Designing a minibinder against a bacterial DUF2470 domain

The chemical problem at this site was to cover a few nonpolar side chains surrounded by polar and charged ones, many of them arginines. The site spanned helices and loops of a bacterial DUF2470 domain-containing protein, and the binder was a 93-residue miniprotein. All structures and binding effects here were model predictions, and experiments might show otherwise.

Target sequence: MAAYERLTAMNGEEAVRLAASYLKERIPLEVVAEDDHSVTLSGGDGTVTISAHSHGMETAVSVTTDQLRTSRIDIEAQHYLNQLPYQPGDKQRR

Starting binder sequence: MIIMTGEELEEALGDMMMEFVNNNAIDELSEEDLTAFFSGMEALHENSDREFEVDEGELDDIRAFVRDSAENHTDVKEALREIIRFAERVLAQ

Folding the sequences together gives this model.
């Protein structure tokens, strides 16, 4: 199980929609749970949850998976986080 | 030659894949090659405690090629194929 987080200037709902769109394009995944601030995708390669929360004046996007950091789903999740609009001081993956 | 476990190899090859991710080169890679790479990673994981003989010079050369390719967006597909072939040779021991 792994977790990743990135601060972004993107609206949280938009960030979550982007995650679903990006990951479904690259990996066979289906939406299994969804609300305004999170989405859970699942398929043969594993399960990933993306959530967004206000963090001061920024949005914090968190990703968790049931896989190892070396898995396809984790690697693609990190690529998704790299696509988010960057703010000075954002931490690289955790 | 050095000795590396499947876990150590999985970690080393994972770090090489992250070079493509960190340089926004992963979109240039074919789905076929990505599937082959991750199949190799699963095989290394299934052999986490197994010890493999590894040519350290070859590993270092591949690591450098991957970094240079990802950074410059040149030969990106060939760099990933070198990783795949390396993993296949090691696993075939």
């Amino acid at each position: 199980m792994a977790a990743y987080e990135r601060l972004t200037a993107m609206n949280g709902e938009e960030a979550v929609r982007l995650a679903a769109s990006y990951l479904k394009e690259r990996i066979p995944l289906e939406v299994v749970a969804e609300d305004d601030h999170s989405v859970t995708l699942s398929g043969g390669d594993g399960t990933v949850t993306i959530s967004a929360h206000s963090h001061g004046m920024e949005t914090a996007v968190s990703v968790t998976t049931d896989q190892l950091r070396t898995s396809r789903i984790d690697i693609e999740a990190q690529h998704y986080l790299n696509q988010l609009p960057y703010q000075p001081g954002d931490k690289q993956r955790r | 030659m050095i000795i590396m476990t499947g876990e150590e190899l999985e970690e080393a090859l994972g770090d090489m894949m992250m070079e493509f991710v960190n340089n926004n080169a992963i979109d240039e890679l074919s789905e076929e090659d990505l599937t082959a790479f991750f199949s190799g990673m699963e095989a290394l994981h299934e052999n986490s405690d197994r010890e493999f003989e590894v040519d350290e010079g070859e590993l270092d050369d591949i690591r450098a090629f991957v970094r240079d390719s990802a950074e410059n967006h040149t030969d990106v597909k060939e760099a990933l194929r070198e990783i795949i072939r390396f993993a296949e040779r090691v696993l075939a021991q």

The binder met the target through its first two helices and the loop between them. Each trial made substitutions in the parent, meaning the best design up to then, and was compared with it.

Trial 1 changed methionine 17 to phenylalanine and methionine 18 to asparagine in the first helix. Both had rested on the target's Ile75, and Met18 also on its Gln78. With these substitutions, predicted binding fell sharply. Phe17 still lay against Ile75, but Asn18 only grazed that residue and the target's Arg69. Lost nonpolar cover was a plausible cause, although the phenylalanine could have contributed.

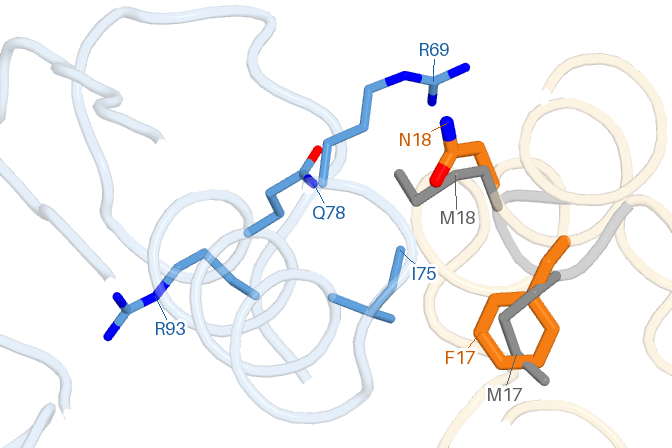
Methionine 17 to phenylalanine and methionine 18 to asparagine near target Arg69, Ile75, Gln78 and Arg93, with old side chains gray, new ones orange and target residues blue. In every panel, a dashed line is a polar contact in that particular model; the text counts only contacts that most of the models share.

Trial 2 changed aspartate 15 to leucine and phenylalanine 38 to methionine. Asp15 had formed a salt bridge with the target's Arg69, while Phe38, in the second helix, had lain against the target's Ser71, Arg72 and Ile75. The pair was predicted to reduce affinity greatly, and no reliable binding pose emerged. Removing either the charge or the ring might have been responsible.

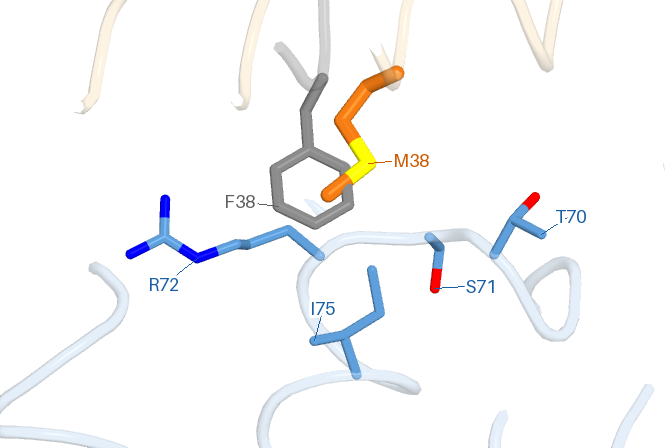
Phenylalanine 38 to methionine beside target Thr70, Ser71, Arg72 and Ile75.

Trial 3 changed aspartate 15 to tyrosine and valine 21 to glutamine. Asp15 had paired with the target's Arg69. Val21 had touched the target's Gln78 and His79, with a backbone hydrogen bond to Asn82. Computed affinity stood far below the parent's, and the binder could not be placed with confidence. The lost salt bridge and the longer, polar side chain at 21 were both possible causes.

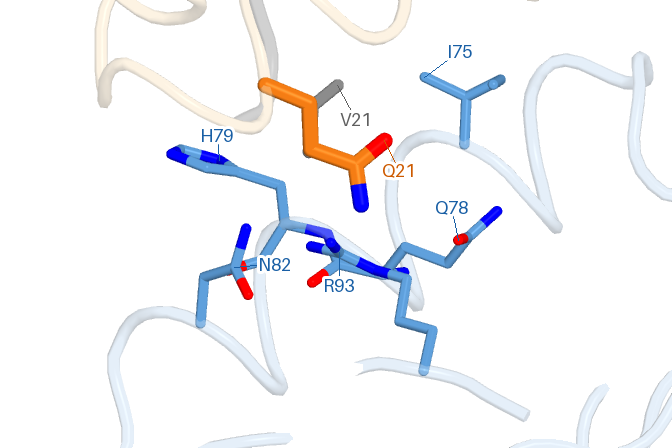
Valine 21 to glutamine, laid onto the parent's pose, near target Ile75, Gln78, His79, Asn82 and Arg93.

Trial 4 changed only valine 21 to glutamate, at the same contact with the target's Gln78 and His79. This was predicted to make a much poorer binder, again without a dependable pose. The position seemed to suit a compact nonpolar group, perhaps because a carboxylate there would shed water without finding a good partner.

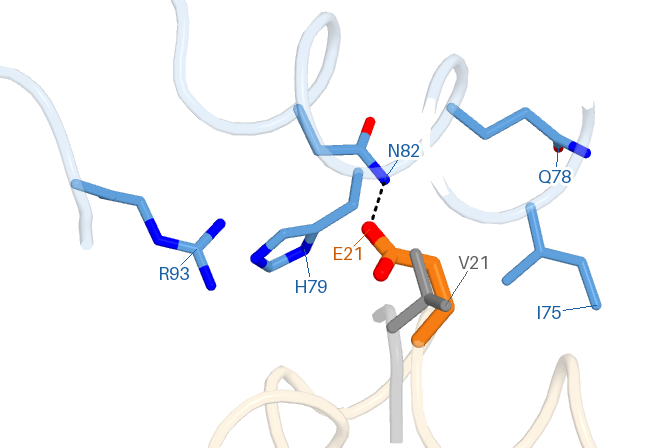
Valine 21 to glutamate near target Ile75, Gln78, His79, Asn82 and Arg93.

Trial 5 changed asparagine 22 to glutamine, where the binder had only brushed the target's Asn82. Predicted binding stayed put, and the parent was retained. Gln22 skimmed the target's Asn82 and Arg93, while the binder's Asn24 lost its hydrogen bond to the target's Gln83. Neither difference appeared to matter much.

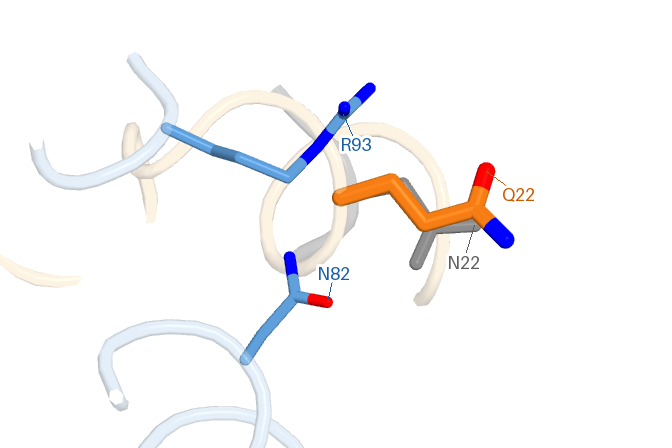
Asparagine 22 to glutamine near target Asn82 and Arg93.

Trial 6 changed glutamate 10 to isoleucine and asparagine 22 to glutamate. Glu10 had leaned on the target's Thr70 and hydrogen-bonded to it, and Asn22 had been just within reach of the target's Asn82. The variant was modelled as affinity-reducing. Ile10 still touched Thr70 without the bond, Glu22 remained peripheral, and the binder's His45 left the target's Leu68. The missing bond may have mattered, but neither substitution was tested alone.

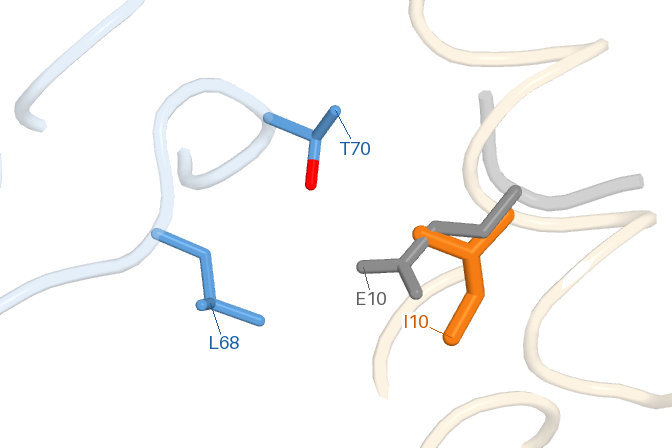
Glutamate 10 to isoleucine near target Leu68 and Thr70.

Trial 7 changed glutamate 10 to glutamine and histidine 45 to valine. These binder residues had contacted the target's Thr70 and Leu68, respectively. Predicted affinity stood above the parent's, and both substitutions were carried forward. Gln10 kept the hydrogen bond with a neutral amide, and Val45 gave Leu68 a wholly nonpolar neighbour. Either or both could have supplied the gain.

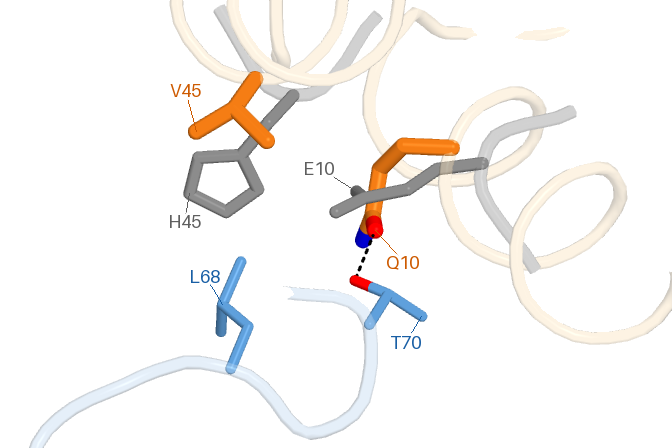
Glutamate 10 to glutamine and histidine 45 to valine near target Leu68 and Thr70.

Trial 8 changed leucine 34 to tyrosine, where the second helix had rested on the target's Arg72. This was predicted to leave the binder about as good as its parent, and was not kept. Tyr34 held that contact and hydrogen-bonded to the target's Glu76, but the binder's Glu31 lost its salt bridge to Arg72. The gain and loss may have cancelled.

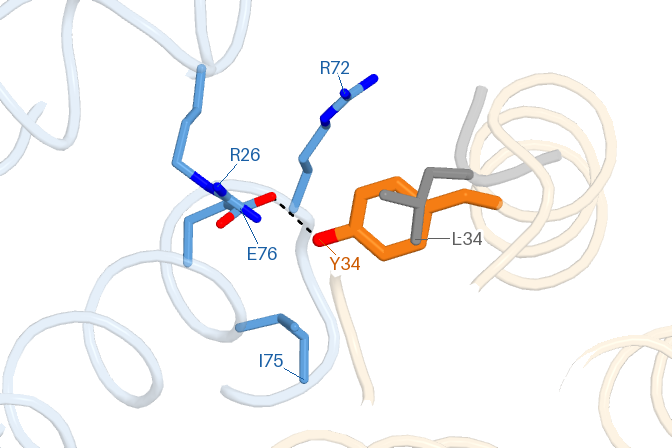
Leucine 34 to tyrosine among target Arg26, Arg72, Ile75 and Glu76.

Trial 9 changed phenylalanine 38 to tryptophan, at the contact with the target's Ser71, Arg72 and Ile75. Computed binding dropped steeply. Trp38 touched the same residues, but the binder's Glu31, Met41 and Val45 lost their hold on the target's Arg72, Thr70 and Leu68, respectively. The larger ring system probably fitted poorly and displaced the second helix.

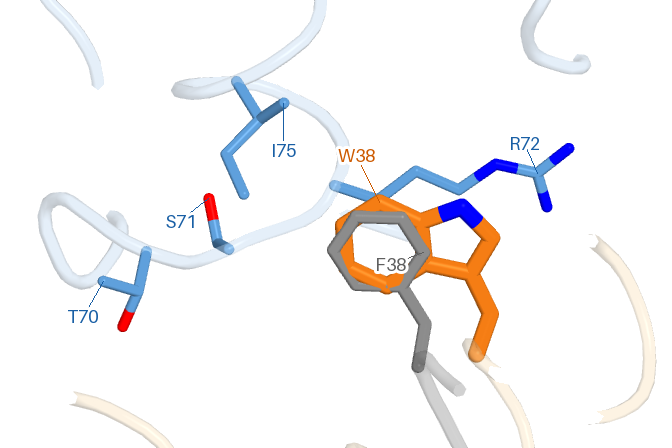
Phenylalanine 38 to tryptophan beside target Thr70, Ser71, Arg72 and Ile75.

Trial 10 changed glutamate 11 to tyrosine in the first helix, where there had been only glancing contact with the target's Arg69. The substitution was predicted to be affinity-neutral and was set aside. Tyr11 settled against the target's Arg69 and Thr70, while the binder's Glu42 came near the target's Asp45. Repulsion between those acids might have offset the added packing.

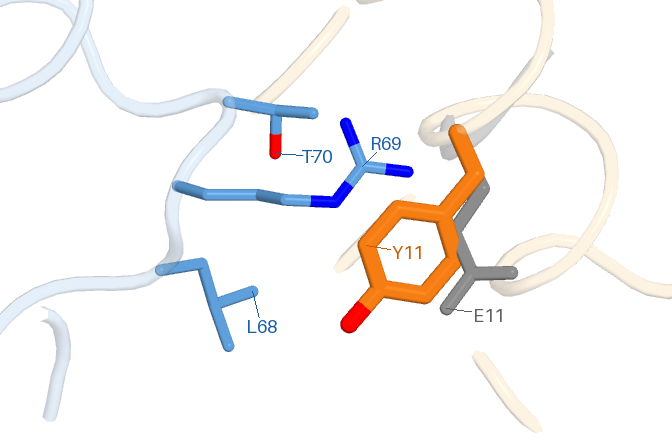
Glutamate 11 to tyrosine near target Leu68, Arg69 and Thr70.

Trial 11 changed glutamine 10 to glutamate and glutamate 31 to aspartate. Gln10 had hydrogen-bonded to the target's Thr70, and Glu31 had paired with its Arg72. Modelled affinity stood below the parent's. Both interactions survived, so the contacts did not explain the decline. It was consistent with a preference for glutamine at 10, though the shorter acid at 31 could equally have been the cause.

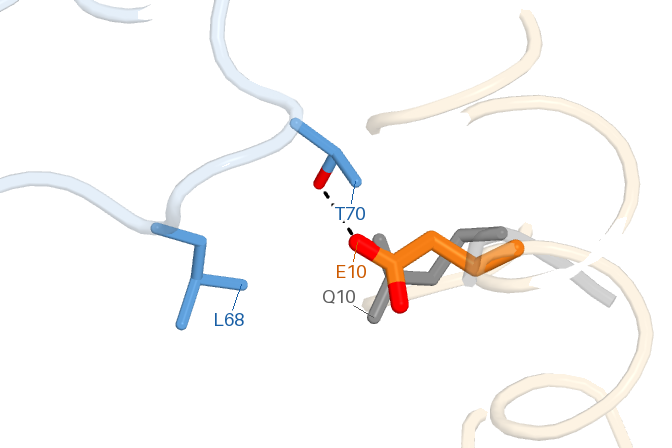
Glutamine 10 to glutamate near target Leu68 and Thr70.

Trial 12 changed aspartate 27 to alanine and phenylalanine 38 to leucine. In this parent, the loop residue Asp27 had lightly touched the target's Arg26 and His79, and Phe38 had covered the target's Ser71, Arg72 and Ile75. The prediction was a far poorer binder with no trustworthy pose. Leucine may have underfilled the space left by the ring, but the loss of the loop's acid could not be discounted.

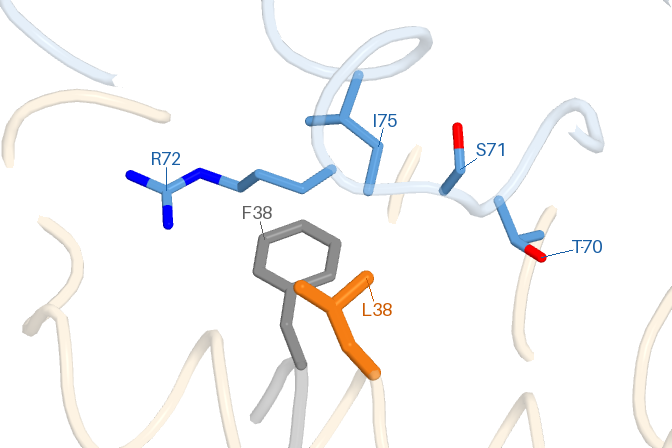
Phenylalanine 38 to leucine beside target Thr70, Ser71, Arg72 and Ile75.

Trial 13 changed glutamate 11 to aspartate and aspartate 15 to glutamate. Glu11 had grazed the target's Arg69, and Asp15 had formed a salt bridge with it. Predicted binding went down. Neither new residue kept a steady contact, and the binder's Glu42 approached the target's Asp45. Since the charges were unchanged, the length and placement of the acids seemed to matter.

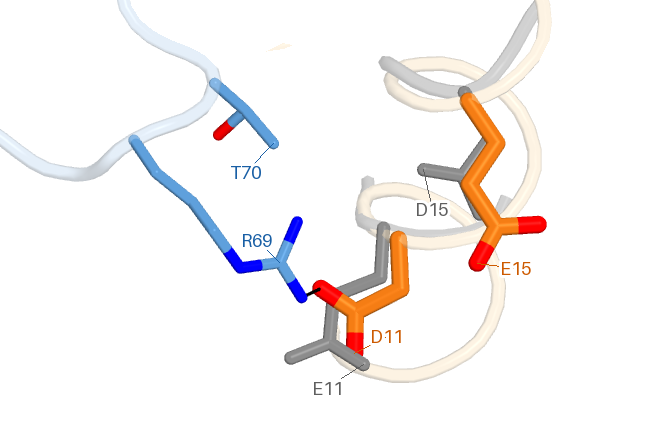
Glutamate 11 to aspartate and aspartate 15 to glutamate near target Arg69 and Thr70.

Trial 14 changed glutamate 31 to tyrosine, at the salt bridge with the target's Arg72. The variant was computed to be affinity-neutral and was not adopted. Tyr31 only brushed the target's Arg26, Pro28 and Arg72, but the binder's Thr35 gained a hydrogen bond to Arg72, which may have compensated. Elsewhere, the binder's Val21 left the target's Gln78, and its Glu42 neared the target's Asp45.

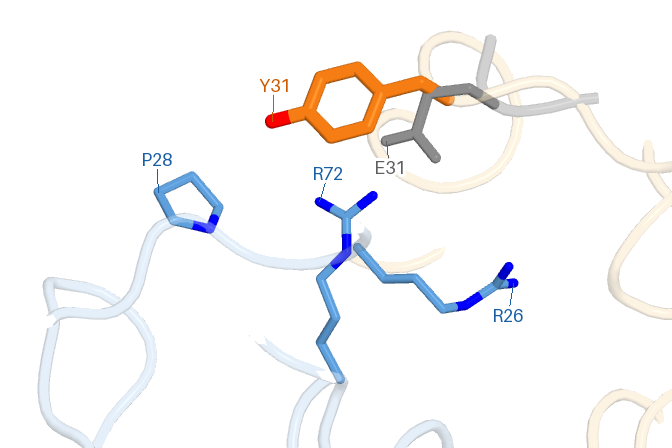
Glutamate 31 to tyrosine near target Arg26, Pro28 and Arg72.

Trial 15 changed glutamine 10 to isoleucine and phenylalanine 38 to tyrosine. Gln10 had bonded to the target's Thr70, and Phe38 had sat against its Ser71, Arg72 and Ile75. Predicted affinity stood far below the parent's. Ile10 touched Thr70 without a hydrogen bond, and Tyr38 kept the ring's neighbours. The binder's Met18 slipped off Ile75, although its Glu11 gained a salt bridge to the target's Arg69. The added hydroxyl may have disturbed a close fit, compounding the lost bond at 10.

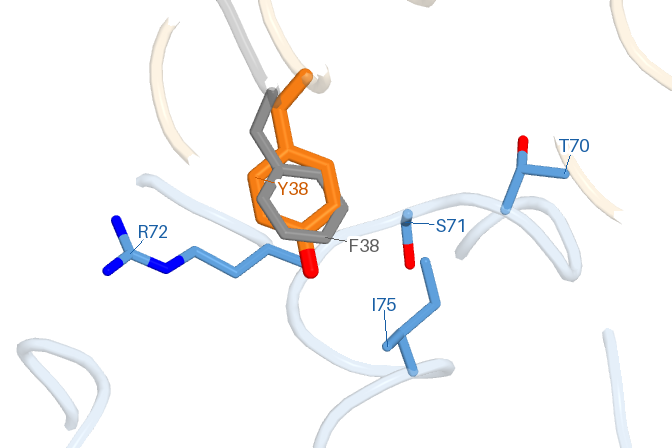
Phenylalanine 38 to tyrosine beside target Thr70, Ser71, Arg72 and Ile75.

Trial 16 changed aspartate 15 to asparagine and valine 21 to alanine. Asp15 had paired with the target's Arg69, and Val21 had contacted its Gln78, His79 and Asn82. Together they were predicted to leave a much weaker binder. Asn15 found no lasting partner and Ala21 reached only His79, to which the binder's Asn24 gained a hydrogen bond. Lost charge and lost bulk probably outweighed that bond, in unknown shares.

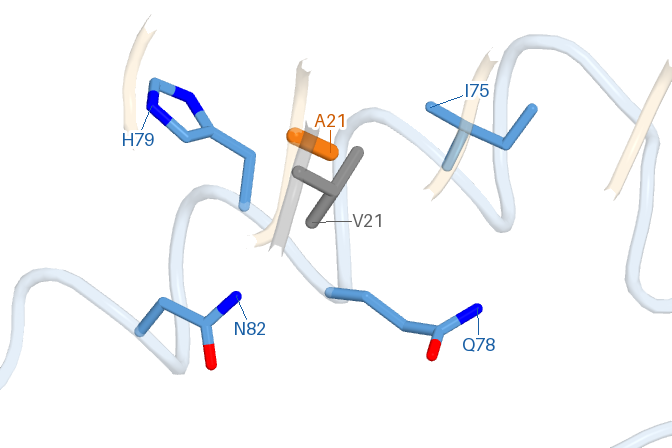
Valine 21 to alanine near target Ile75, Gln78, His79 and Asn82.

Trial 17 changed glutamate 11 to aspartate alone, at the glancing contact with the target's Arg69. Modelled binding held steady and the parent remained, even though Asp11 formed a salt bridge with that arginine. This suggested that the decline in trial 13 came mainly from glutamate at 15, or from the combination.

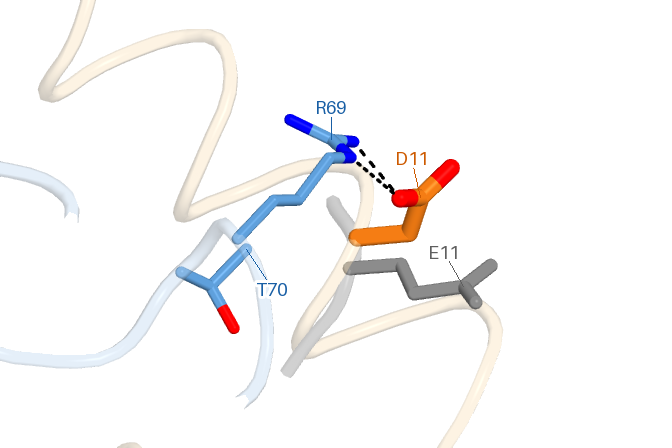
Glutamate 11 to aspartate near target Arg69 and Thr70.

Trial 18 changed isoleucine 26 to tyrosine in the binder's loop, where the isoleucine had rested on the target's His79. The substitution was predicted to enhance affinity and was carried forward. Tyr26 lay across the target's Ile75, Glu76 and His79 and hydrogen-bonded to Glu76. Broader packing with a satisfied polar group likely explained the gain, which came although the binder's Val21 left the target's Gln78 and its Glu42 neared the target's Asp45.

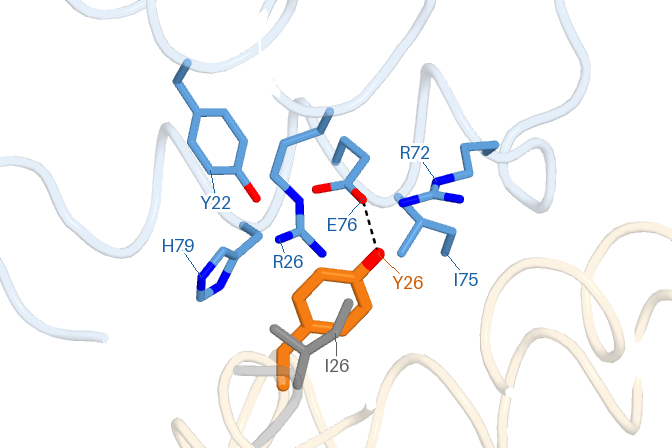
Isoleucine 26 to tyrosine among target Tyr22, Arg26, Arg72, Ile75, Glu76 and His79.

Trial 19 changed asparagine 24 to aspartate. This loop residue had hydrogen-bonded to the target's Gln83 and leaned on its Arg94. Computed affinity stood level with the parent's, and the substitution was not kept. Asp24 only skimmed the target's Gln83, Arg93 and Arg94. Attraction to the arginines may have replaced the lost contacts, or those contacts contributed little.

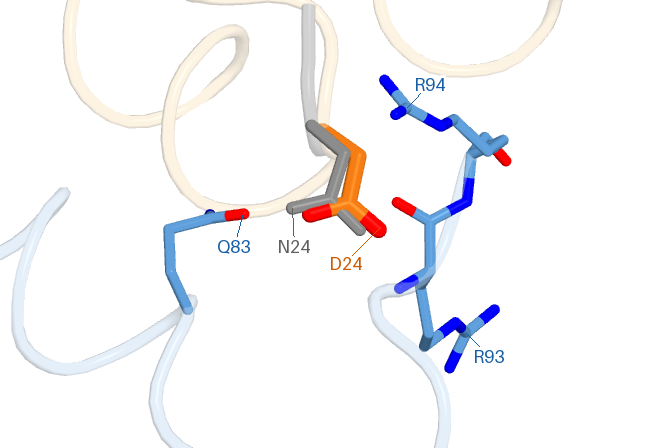
Asparagine 24 to aspartate near target Gln83, Arg93 and Arg94.

The best design came from trial 18 and carried glutamate 10 to glutamine, isoleucine 26 to tyrosine and histidine 45 to valine. It was predicted to bind far better than the starting design, with a confidently modelled interface.

Final binder sequence: MIIMTGEELQEALGDMMMEFVNNNAYDELSEEDLTAFFSGMEALVENSDREFEVDEGELDDIRAFVRDSAENHTDVKEALREIIRFAERVLAQ

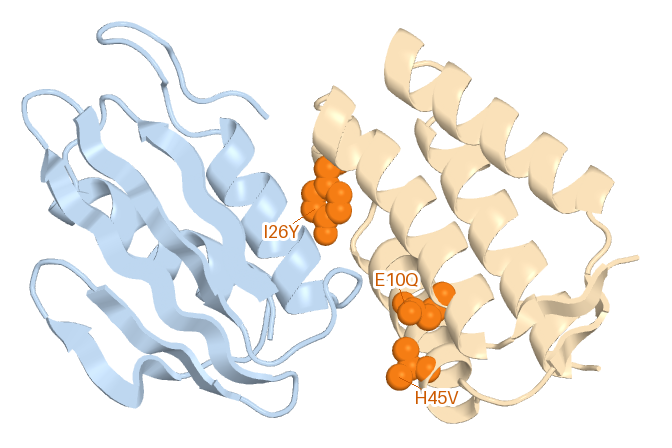
The final complex, with the target pale blue, the binder pale orange and side chains that differ from the start as orange spheres.

The predictions favored a nonpolar core around the target's Ile75, built from the binder's Met17, Met18 and Phe38, with Val21 against the target's His79. Every variant that replaced one of these fared much worse, though only tryptophan at 38 and glutamate at 21 were tested alone. Tyrosine at binder position 26 extended this core and bonded to the target's Glu76. Along the target's loop, the favored binder residues were aspartate at 15 for Arg69 and, as a pair, glutamine at 10 for Thr70 and valine at 45 for Leu68. Binder positions 11, 22, 24, 31 and 34 each tolerated a substitution, but new contacts there brought no predicted gain. The changes to avoid were resizing the ring at 38, adding charge at 21, and probably shrinking Met18 or Val21 or giving up the short acid at 15.